# Reshaping a nanobody against an Acinetobacter DNA-binding protein

The target, an Acinetobacter DNA-binding protein or one domain of it: MSACLIKVSEFIKRVYGEHEATPPTRQTIVRQCRLGLIPAEQKGKLWYIKWNIYQKQTGDDLVDKVLGS

The starting nanobody: QVQLQESGGGLEQAGDSLRLSCAASGLTSGVSVTGWFRQAPGKEREFVAYISWDGGFTYYTNSVKGRFTISRDNAKNTVYLQMNSLKPEDTAVYYCARLDITYTGDTRVLSLYWGQGTQVTVSS

In silico complex, binder last:
Amino acid sequence: MSACLIKVSEFIKRVYGEHEATPPTRQTIVRQCRLGLIPAEQKGKLWYIKWNIYQKQTGDDLVDKVLGS
Amino acid sequence: QVQLQESGGGLEQAGDSLRLSCAASGLTSGVSVTGWFRQAPGKEREFVAYISWDGGFTYYTNSVKGRFTISRDNAKNTVYLQMNSLKPEDTAVYYCARLDITYTGDTRVLSLYWGQGTQVTVSS
């Protein structure tokens, strides 16, 4: 897959760090990855988020909200 | 509260170029995506292009790929659509829309904003 894998800590920074006073824990995000709620890949014991796929999903959400309403 | 204003529409000849602007006023979220949509008379609204808040991801509908370029200038809080090699079938009202995405625990909260539209007319 692409070179756009990012660590869970970086995901938290990008998504929550600019606008959230109390971001979720790494364990919370790891759980979301295990449940398939966040596009992610496990390498050994560590989880990595597929950032390009996550960004595409947000763009697809925009399209769905505009056209599906 | 975010408000969007499109501008730059007009009357062009086929083969000409035009740049649309979508200026946002209000607070910038940490994760947002902005896109362009269009609606021709008697047709349903269709997707044109979107760009991520950091500009690192763009996506285009097939009919405009290679001709249109979406970009952003975060200092001006503005998203642009550069339209080259215009065709009569590009004639439409163009709307920008923005989706702000926040998380409350495990829940995504999506807030949609859009503008009033700008007319683009391309004559053959």

The site is mostly helical. The target's Leu62, Val63, Val66 and Leu67 form a hydrophobic patch against the nanobody's framework. CDR2 meets the target's Gln55, Lys56 and Asp60, while CDR3 reaches its Tyr16, Arg31, Tyr54 and Asp61. Numbering runs sequentially along each chain, not by an antibody scheme.

All structures and binding outcomes here are computed, not measured. Each round mutates the incumbent, the best nanobody so far, and mutations carry forward only when the variant replaces it.

## Gly35 to Leu, Leu112 to Ile

Q: Is predicted binding lower or higher after Gly35 to Leu and Leu112 to Ile?

A: Far lower, with no reliable pose. CDR1's Gly35 only grazes the target's Leu62, while CDR3's Leu112 rests on its Lys65 and Val66. Leucine may not fit where glycine sits, but either mutation could be responsible.

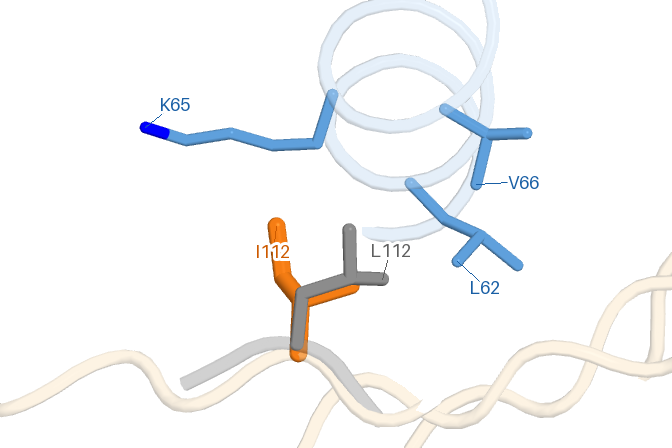
Leu112 to Ile, overlaid on the incumbent's pose near target Leu62, Lys65 and Val66, with the old side chain gray, the new orange and the target blue. These views use one predicted model apiece and draw its polar contacts as dashes; the discussion ignores those that don't recur across predictions.

## Val31 to Tyr, Thr102 to Ile

Q: Would Val31 to Tyr with Thr102 to Ile be preferred over the incumbent?

A: Yes, it is predicted to bind better and becomes the incumbent. In CDR1, Val31 reaches only the target's Val15, whereas the larger tyrosine also covers its Tyr54 and Thr58. CDR3 position 102 makes no lasting contact either way, so the ring is the likelier contributor.

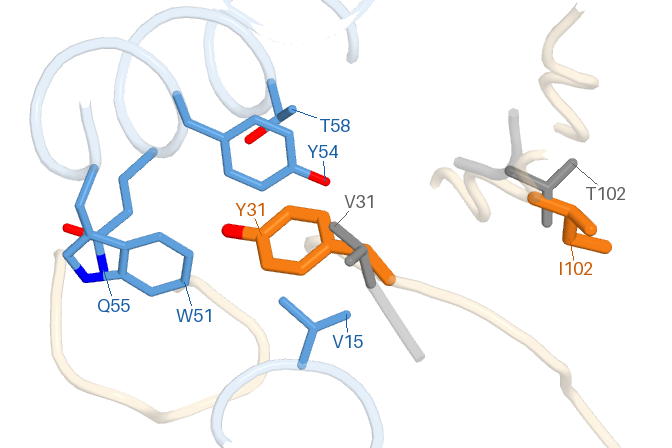
Val31 to Tyr and Thr102 to Ile, overlaid in the new pose near target Val15, Tyr54 and Thr58.

## Arg98 to Ile, Tyr103 to Arg

Q: Do Arg98 to Ile and Tyr103 to Arg cost predicted affinity?

A: No, it is roughly preserved, and the incumbent stays. In CDR3, position 98 skims the target's Leu62 either way. Tyr103 lies against target Gln32, Ile38 and Tyr54, hydrogen-bonding to the last; arginine rests on Tyr16 instead. That contact, and a new one between the binder's Tyr31 and target Trp51, may compensate.

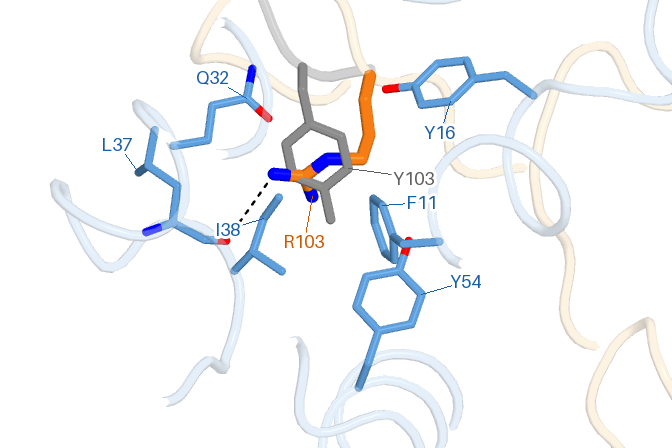
Tyr103 to Arg near target Tyr16, Gln32, Ile38 and Tyr54.

## Gly35 to Arg, Phe57 to Glu

Q: If Gly35 became Arg and Phe57 became Glu, would modelled binding suffer?

A: Yes, severely, and no convincing complex emerges. Arginine would put bulk and charge beside the target's hydrophobic Leu62, while glutamate removes a CDR2 ring that lies on its Gln55 and Lys56. Both could hurt.

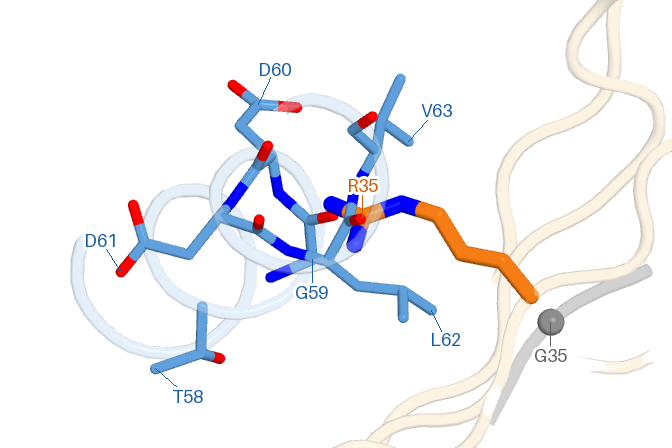
Gly35 to Arg, overlaid on the incumbent's pose near target Asp61, Leu62 and Val63.

## Thr107 to Arg, Arg108 to Pro

Q: Does predicted binding fall or rise after Thr107 to Arg and Arg108 to Pro?

A: It rises, and this CDR3 pair carries forward. Arg108's salt bridge to the target's Asp61 goes, but proline settles on target Gln32 and Leu37. Arg107 also leans on Leu37, which threonine only brushed. The binder's Tyr103 leaves target Gln32, gaining Phe11, Ile29 and a backbone hydrogen bond with Tyr16. Proline may stiffen the loop in a helpful shape, though neither mutation is tested alone.

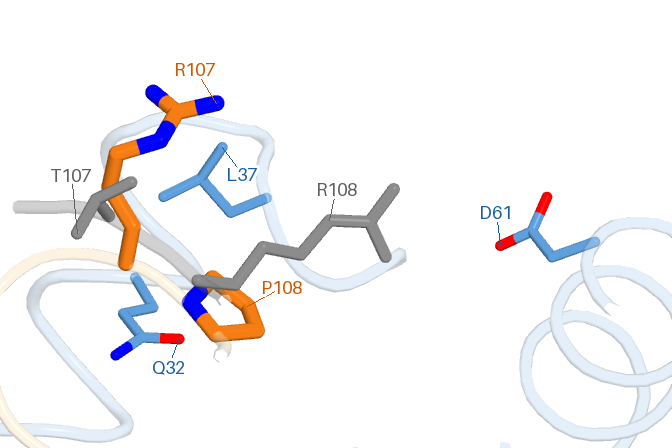
Thr107 to Arg and Arg108 to Pro near target Gln32, Leu37 and Asp61.

## Tyr31 to Ile, Tyr103 to Phe

Q: Would Tyr31 to Ile with Tyr103 to Phe be favored for engaging the target?

A: No, the incumbent is predicted to bind better. Ile31 keeps the target's Val15 and Tyr54 but misses Trp51 and Thr58. Phe103 retains the hydrophobic contacts, yet loses the hydrogen bonds to target Tyr54 and Tyr16. The smaller side chain, the missing hydroxyl or both may matter.

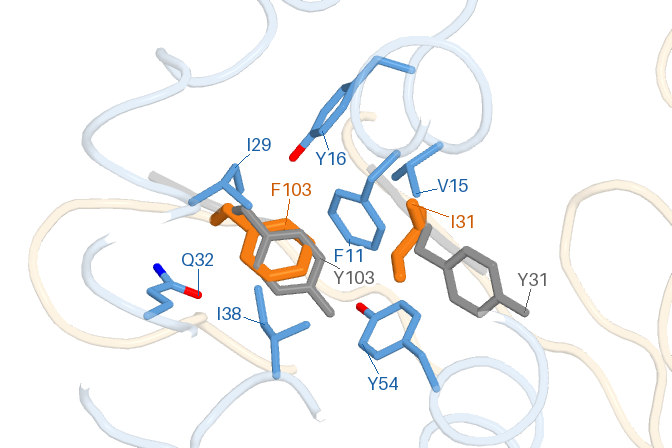
Tyr31 to Ile and Tyr103 to Phe near target Val15, Tyr16 and Tyr54.

## Leu27 to Lys, Tyr59 to Trp

Q: Does the variant with Leu27 to Lys and Tyr59 to Trp lose affinity?

A: No, computed affinity is about the same, so the incumbent remains. CDR1 position 27 has no persistent contact before or after. In CDR2, tryptophan lies on the target's Lys56 as tyrosine does, so either ring seems to suit lysine's aliphatic stem.

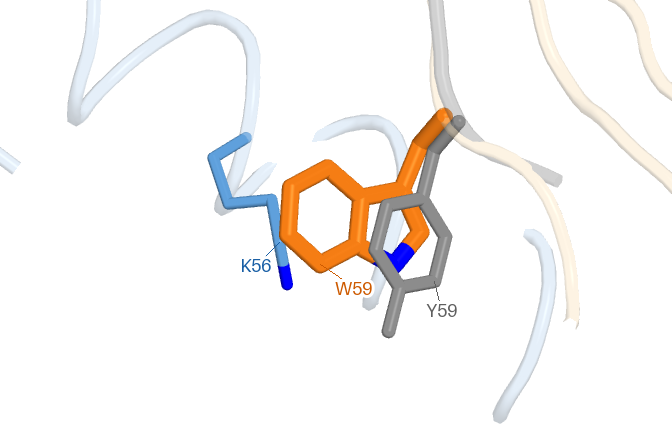
Tyr59 to Trp beside target Lys56.

## Thr34 to Val, Gly35 to Met

Q: Would Thr34 to Val and Gly35 to Met harm predicted binding?

A: Yes, greatly, leaving no dependable pose. Both original CDR1 residues only graze the target's Leu62. Even flexible methionine may be too large at 35, although valine also removes a neighboring hydroxyl.

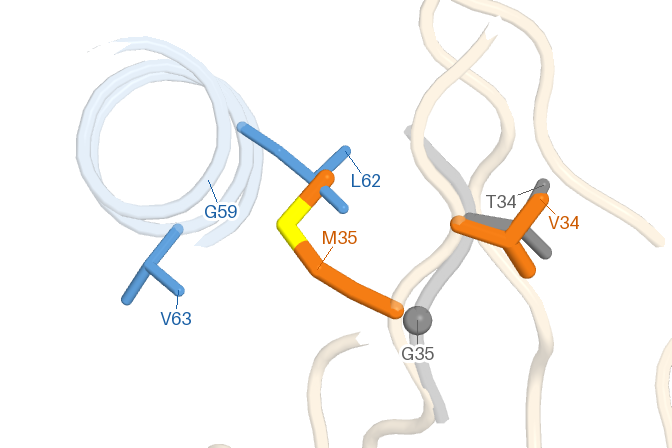
Thr34 to Val and Gly35 to Met, overlaid on the incumbent's pose near target Gly59, Leu62 and Val63.

## Gly30 to Glu, Gly35 to Leu

Q: Is modelled binding weaker or stronger after Gly30 to Glu and Gly35 to Leu?

A: Much weaker, and the pose is again uncertain. CDR1's Gly30 has a backbone hydrogen bond to the target's His19, which glutamate might disturb. However, leucine, arginine and methionine at 35 have all accompanied this result, suggesting there is no room beside target Leu62.

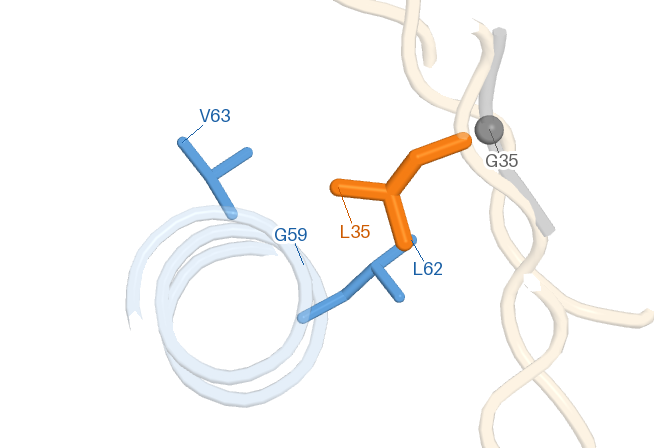
Gly35 to Leu, overlaid on the incumbent's pose near target Gly59, Leu62 and Val63.

## Arg98 to Ile, Pro108 to Ser

Q: Would Arg98 to Ile with Pro108 to Ser displace the incumbent?

A: No, predicted binding is worse. Position 98 still skims the target's Leu62, but serine hardly reaches Gln32 and Leu37, where proline sits snugly. The binder's Tyr103 loses its backbone bond with target Tyr16, and its Leu99 leaves target Lys65. Arg107 gains a backbone bond to target Gln32, apparently too little to offset a shifted loop.

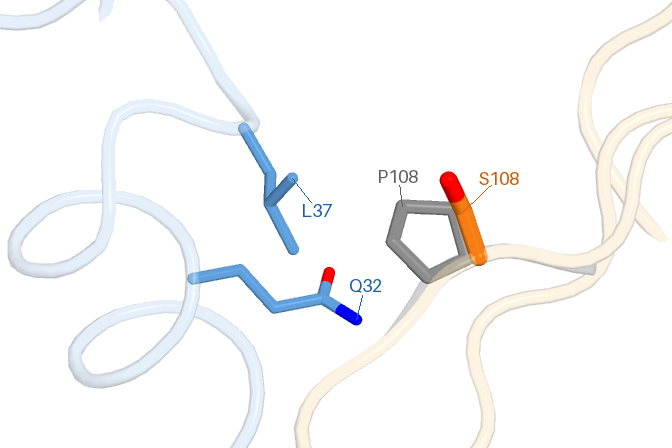
Pro108 to Ser near target Gln32 and Leu37.

## Gly30 to Asn, Thr34 to Ser

Q: Is predicted affinity lost with Gly30 to Asn and Thr34 to Ser?

A: Yes, a great deal. Asn30 gives up the backbone bond to the target's His19 and only brushes Tyr16 and Glu20; position 34 still grazes Leu62. The binder's Tyr50 and Tyr59 also lose their contacts with target Lys56. A reshaped CDR1 may be unsettling the neighboring loop.

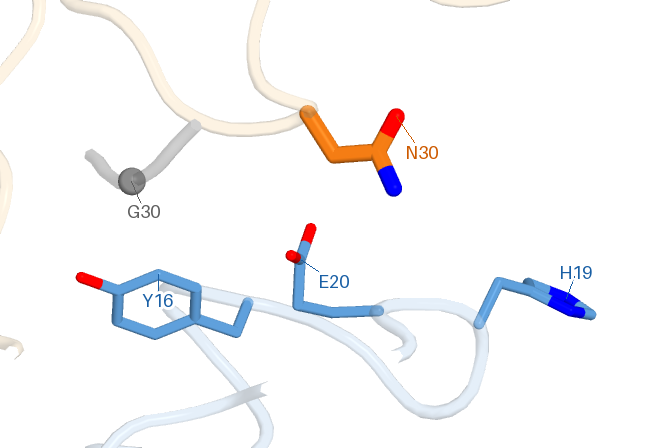
Gly30 to Asn, overlaid in the new pose near target Tyr16, His19 and Glu20.

## Phe57 to Glu, Tyr103 to Gly

Q: If Phe57 became Glu and Tyr103 became Gly, would binding suffer?

A: Yes, it is predicted to weaken. Glu57 keeps the target's Gln55 but trades Lys56 for Asn52. Glycine vacates the pocket of target Phe11, Pro24, Ile29, Ile38 and Tyr54, losing both hydrogen bonds too. Less nonpolar packing is a plausible cause.

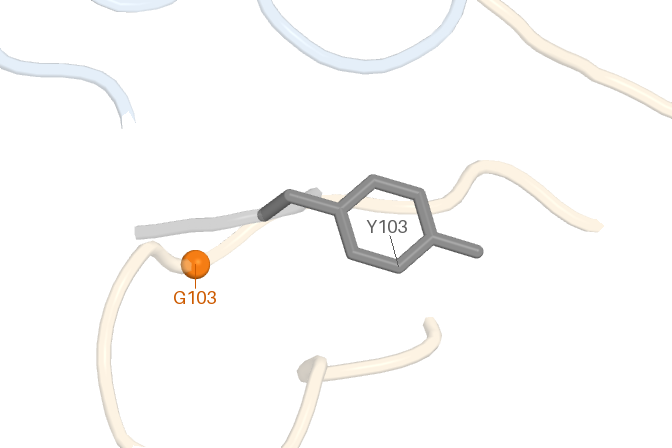
Tyr103 to Gly, overlaid in the new pose, with no target residue near enough to draw.

## Phe57 to Gln, Tyr103 to Ser

Q: Is computed binding lower or higher after Phe57 to Gln and Tyr103 to Ser?

A: Far lower. Gln57 holds only the target's Gln55. Ser103 touches target Tyr16 and hydrogen-bonds to Gln32, but cannot fill the hydrophobic pocket. The contacts do not explain why this fares worse than the previous pair.

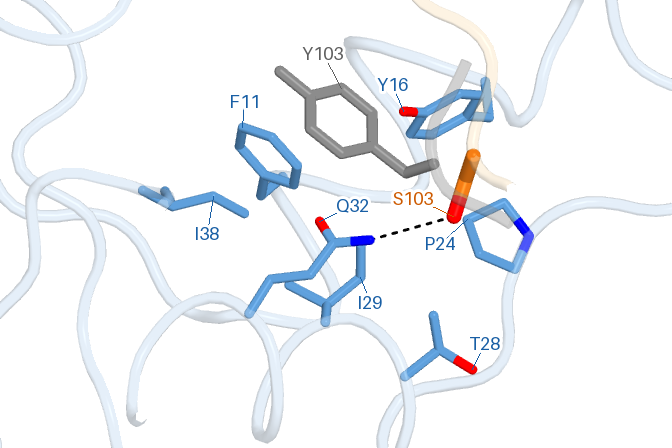
Tyr103 to Ser near target Phe11, Tyr16, Ile29 and Gln32.

## Ser52 to Lys, Leu99 to Glu

Q: Would Ser52 to Lys with Leu99 to Glu be preferred?

A: No, the incumbent is predicted to bind far better, and the variant finds no trustworthy pose. CDR3's Leu99 sits against the target's Asp61, Leu62 and Lys65, so glutamate would bring negative charge beside an acid and a hydrophobe. Lysine may also crowd CDR2 where Ser52 brushes target Gln55.

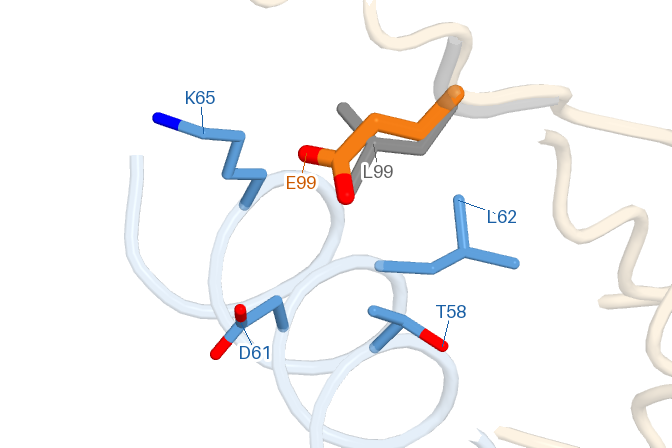
Leu99 to Glu, overlaid on the incumbent's pose near target Asp61, Leu62 and Lys65.

## Phe57 to Tyr, Pro108 to Leu

Q: Does predicted affinity drop with Phe57 to Tyr and Pro108 to Leu?

A: Yes, it drops. Tyr57 keeps the target's Gln55 and Lys56, while Leu108 leaves Gln32 and scarcely meets Leu37. As with serine at 108, the binder's Tyr103 loses its bond with target Tyr16 and its Leu99 leaves target Lys65. The repeat suggests that proline's shape matters more than hydrophobicity.

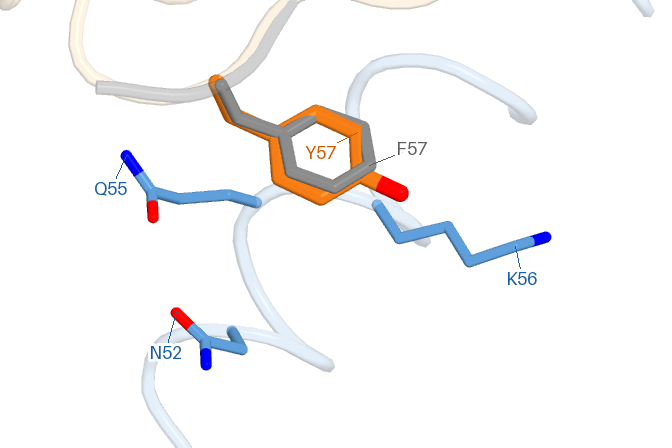
Phe57 to Tyr near target Asn52, Gln55 and Lys56.

## Tyr50 to Phe, Asp106 to Asn

Q: Would binding suffer from Tyr50 to Phe and Asp106 to Asn?

A: No, it is expected to hold steady, and the incumbent stays. CDR2's Phe50 loses hydrogen bonds to the target's Asp60 and Lys56 backbone but still covers Gly59 and Val63. In CDR3, the salt bridge to target Arg31 becomes a hydrogen bond. These polar links may be dispensable, or offset by new contacts from the binder's Tyr31 and Val33 to target Thr58.

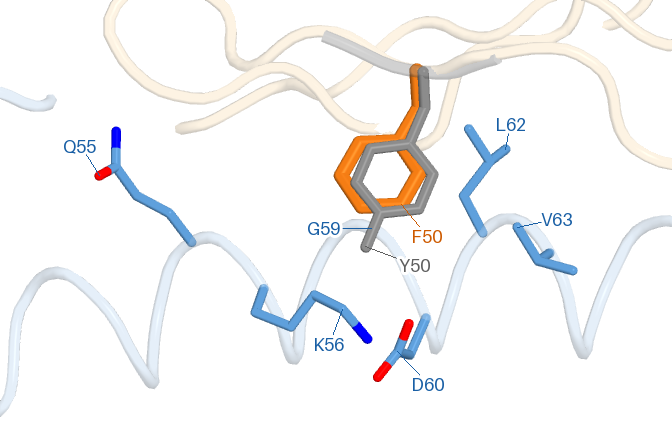
Tyr50 to Phe near target Lys56, Gly59, Asp60 and Val63.

## Asp54 to Ser, Tyr59 to Trp

Q: Is predicted binding lower or higher after Asp54 to Ser and Tyr59 to Trp?

A: Higher, and both join the incumbent. In CDR2, Asp54 hydrogen-bonds to the target's Gln55; the smaller, neutral serine instead bonds to the Arg14 backbone and tucks against Trp51. Trp59 stays on target Lys56. The binder's Tyr31 gains a bond to target Thr58 and its Phe57 reaches target Met1, while Pro108 and Leu110 loosen from target Leu37 and Lys65. Trp59 appeared earlier in a neutral pair, making serine the likelier contributor.

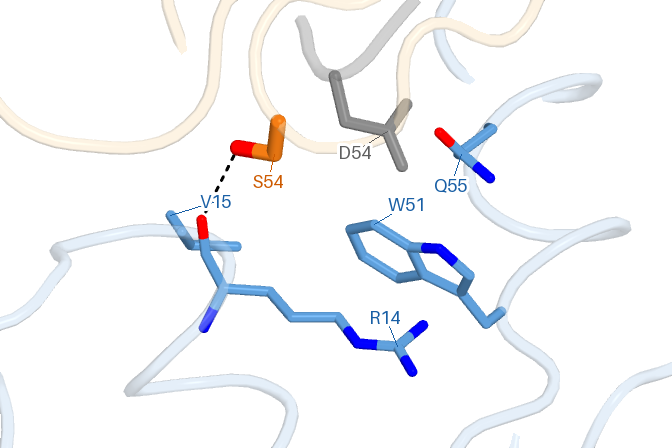
Asp54 to Ser near target Arg14, Trp51 and Gln55.

## Phe57 to Ile, Leu112 to Ile

Q: Would Phe57 to Ile with Leu112 to Ile be favored over the incumbent?

A: No, predicted binding is far worse. Ile57 keeps the target's Gln55 and Lys56 but loses Met1, and the binder's Ser54 swaps target Arg14 and Trp51 for Gln55. Ile112 adds target Val66 to Lys65. The ring at 57 may help position CDR2, but Ile112 also featured in an earlier large loss and cannot be cleared.

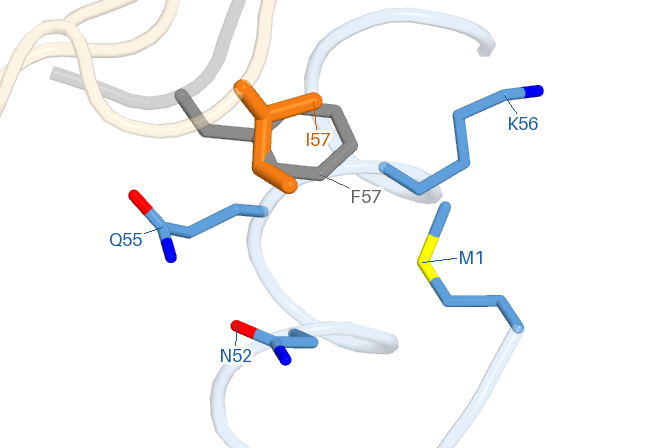
Phe57 to Ile near target Met1, Gln55 and Lys56.

## Gly105 to Met, Leu110 to Ile

Q: Do Gly105 to Met and Leu110 to Ile reduce modelled affinity?

A: No, it is essentially unchanged, and the incumbent stands. In CDR3, Met105 keeps glycine's backbone bond to the target's Arg31, drops the one to Gln32 and adds packing on Thr28. That may balance the loss of binder Asp106's salt bridge and of binder Tyr103's contacts with target Tyr16 and Pro24. Position 110 skims target Lys65 either way.

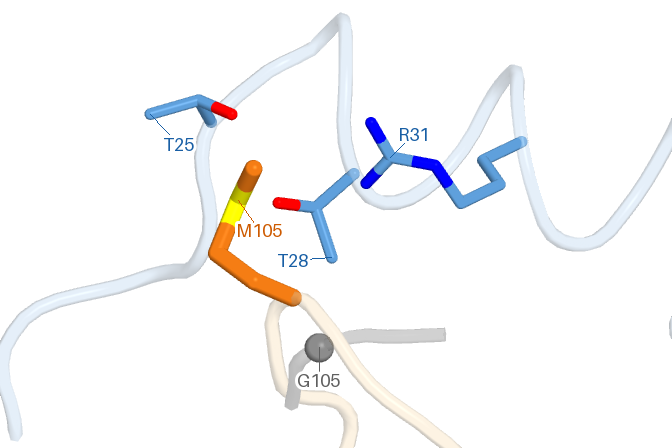
Gly105 to Met near target Thr25, Thr28 and Arg31.

## What this target wants

The best design overall carries Val31 to Tyr, Asp54 to Ser, Tyr59 to Trp, Thr102 to Ile, Thr107 to Arg and Arg108 to Pro. It has a confidently modelled interface and is predicted to bind far better than the start.

Its sequence: QVQLQESGGGLEQAGDSLRLSCAASGLTSGYSVTGWFRQAPGKEREFVAYISWSGGFTWYTNSVKGRFTISRDNAKNTVYLQMNSLKPEDTAVYYCARLDIIYTGDRPVLSLYWGQGTQVTVSS

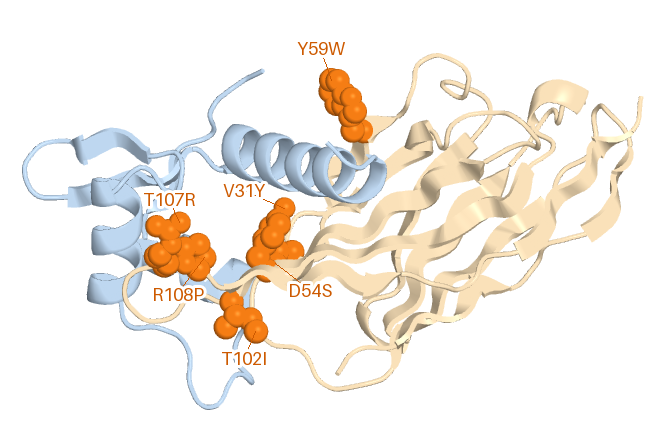
The final complex, with the target pale blue, the binder pale orange and the mutated side chains as orange spheres.

Mutations came in pairs, so preferences at single positions are inferences. The predictions favor large rings on the binder: Tyr31 over target Val15, Tyr54 and Thr58, Phe57 over target Gln55 and Lys56, and Tyr103 in the pocket between target Phe11 and Tyr54. Arginine at 103 is tolerated, but only tested before the changes at 107 and 108. The predictions also favor small, neutral Ser54 by target Trp51, hydrophobic Leu99 by target Leu62, and Pro108 alongside Arg107, probably for loop shape.

The framework's Phe37, Arg45, Phe47 and Trp114 cover the target's hydrophobic patch in both the starting and final designs, though none is tested by mutation. The binder's Tyr50 hydroxyl and Asp106 charge appear negotiable.

The predictions argue against bulk at binder position 35, replacing Gly30, Thr34 or Pro108, adding charge at 52 or 99, isoleucine at 112, and small residues at 103.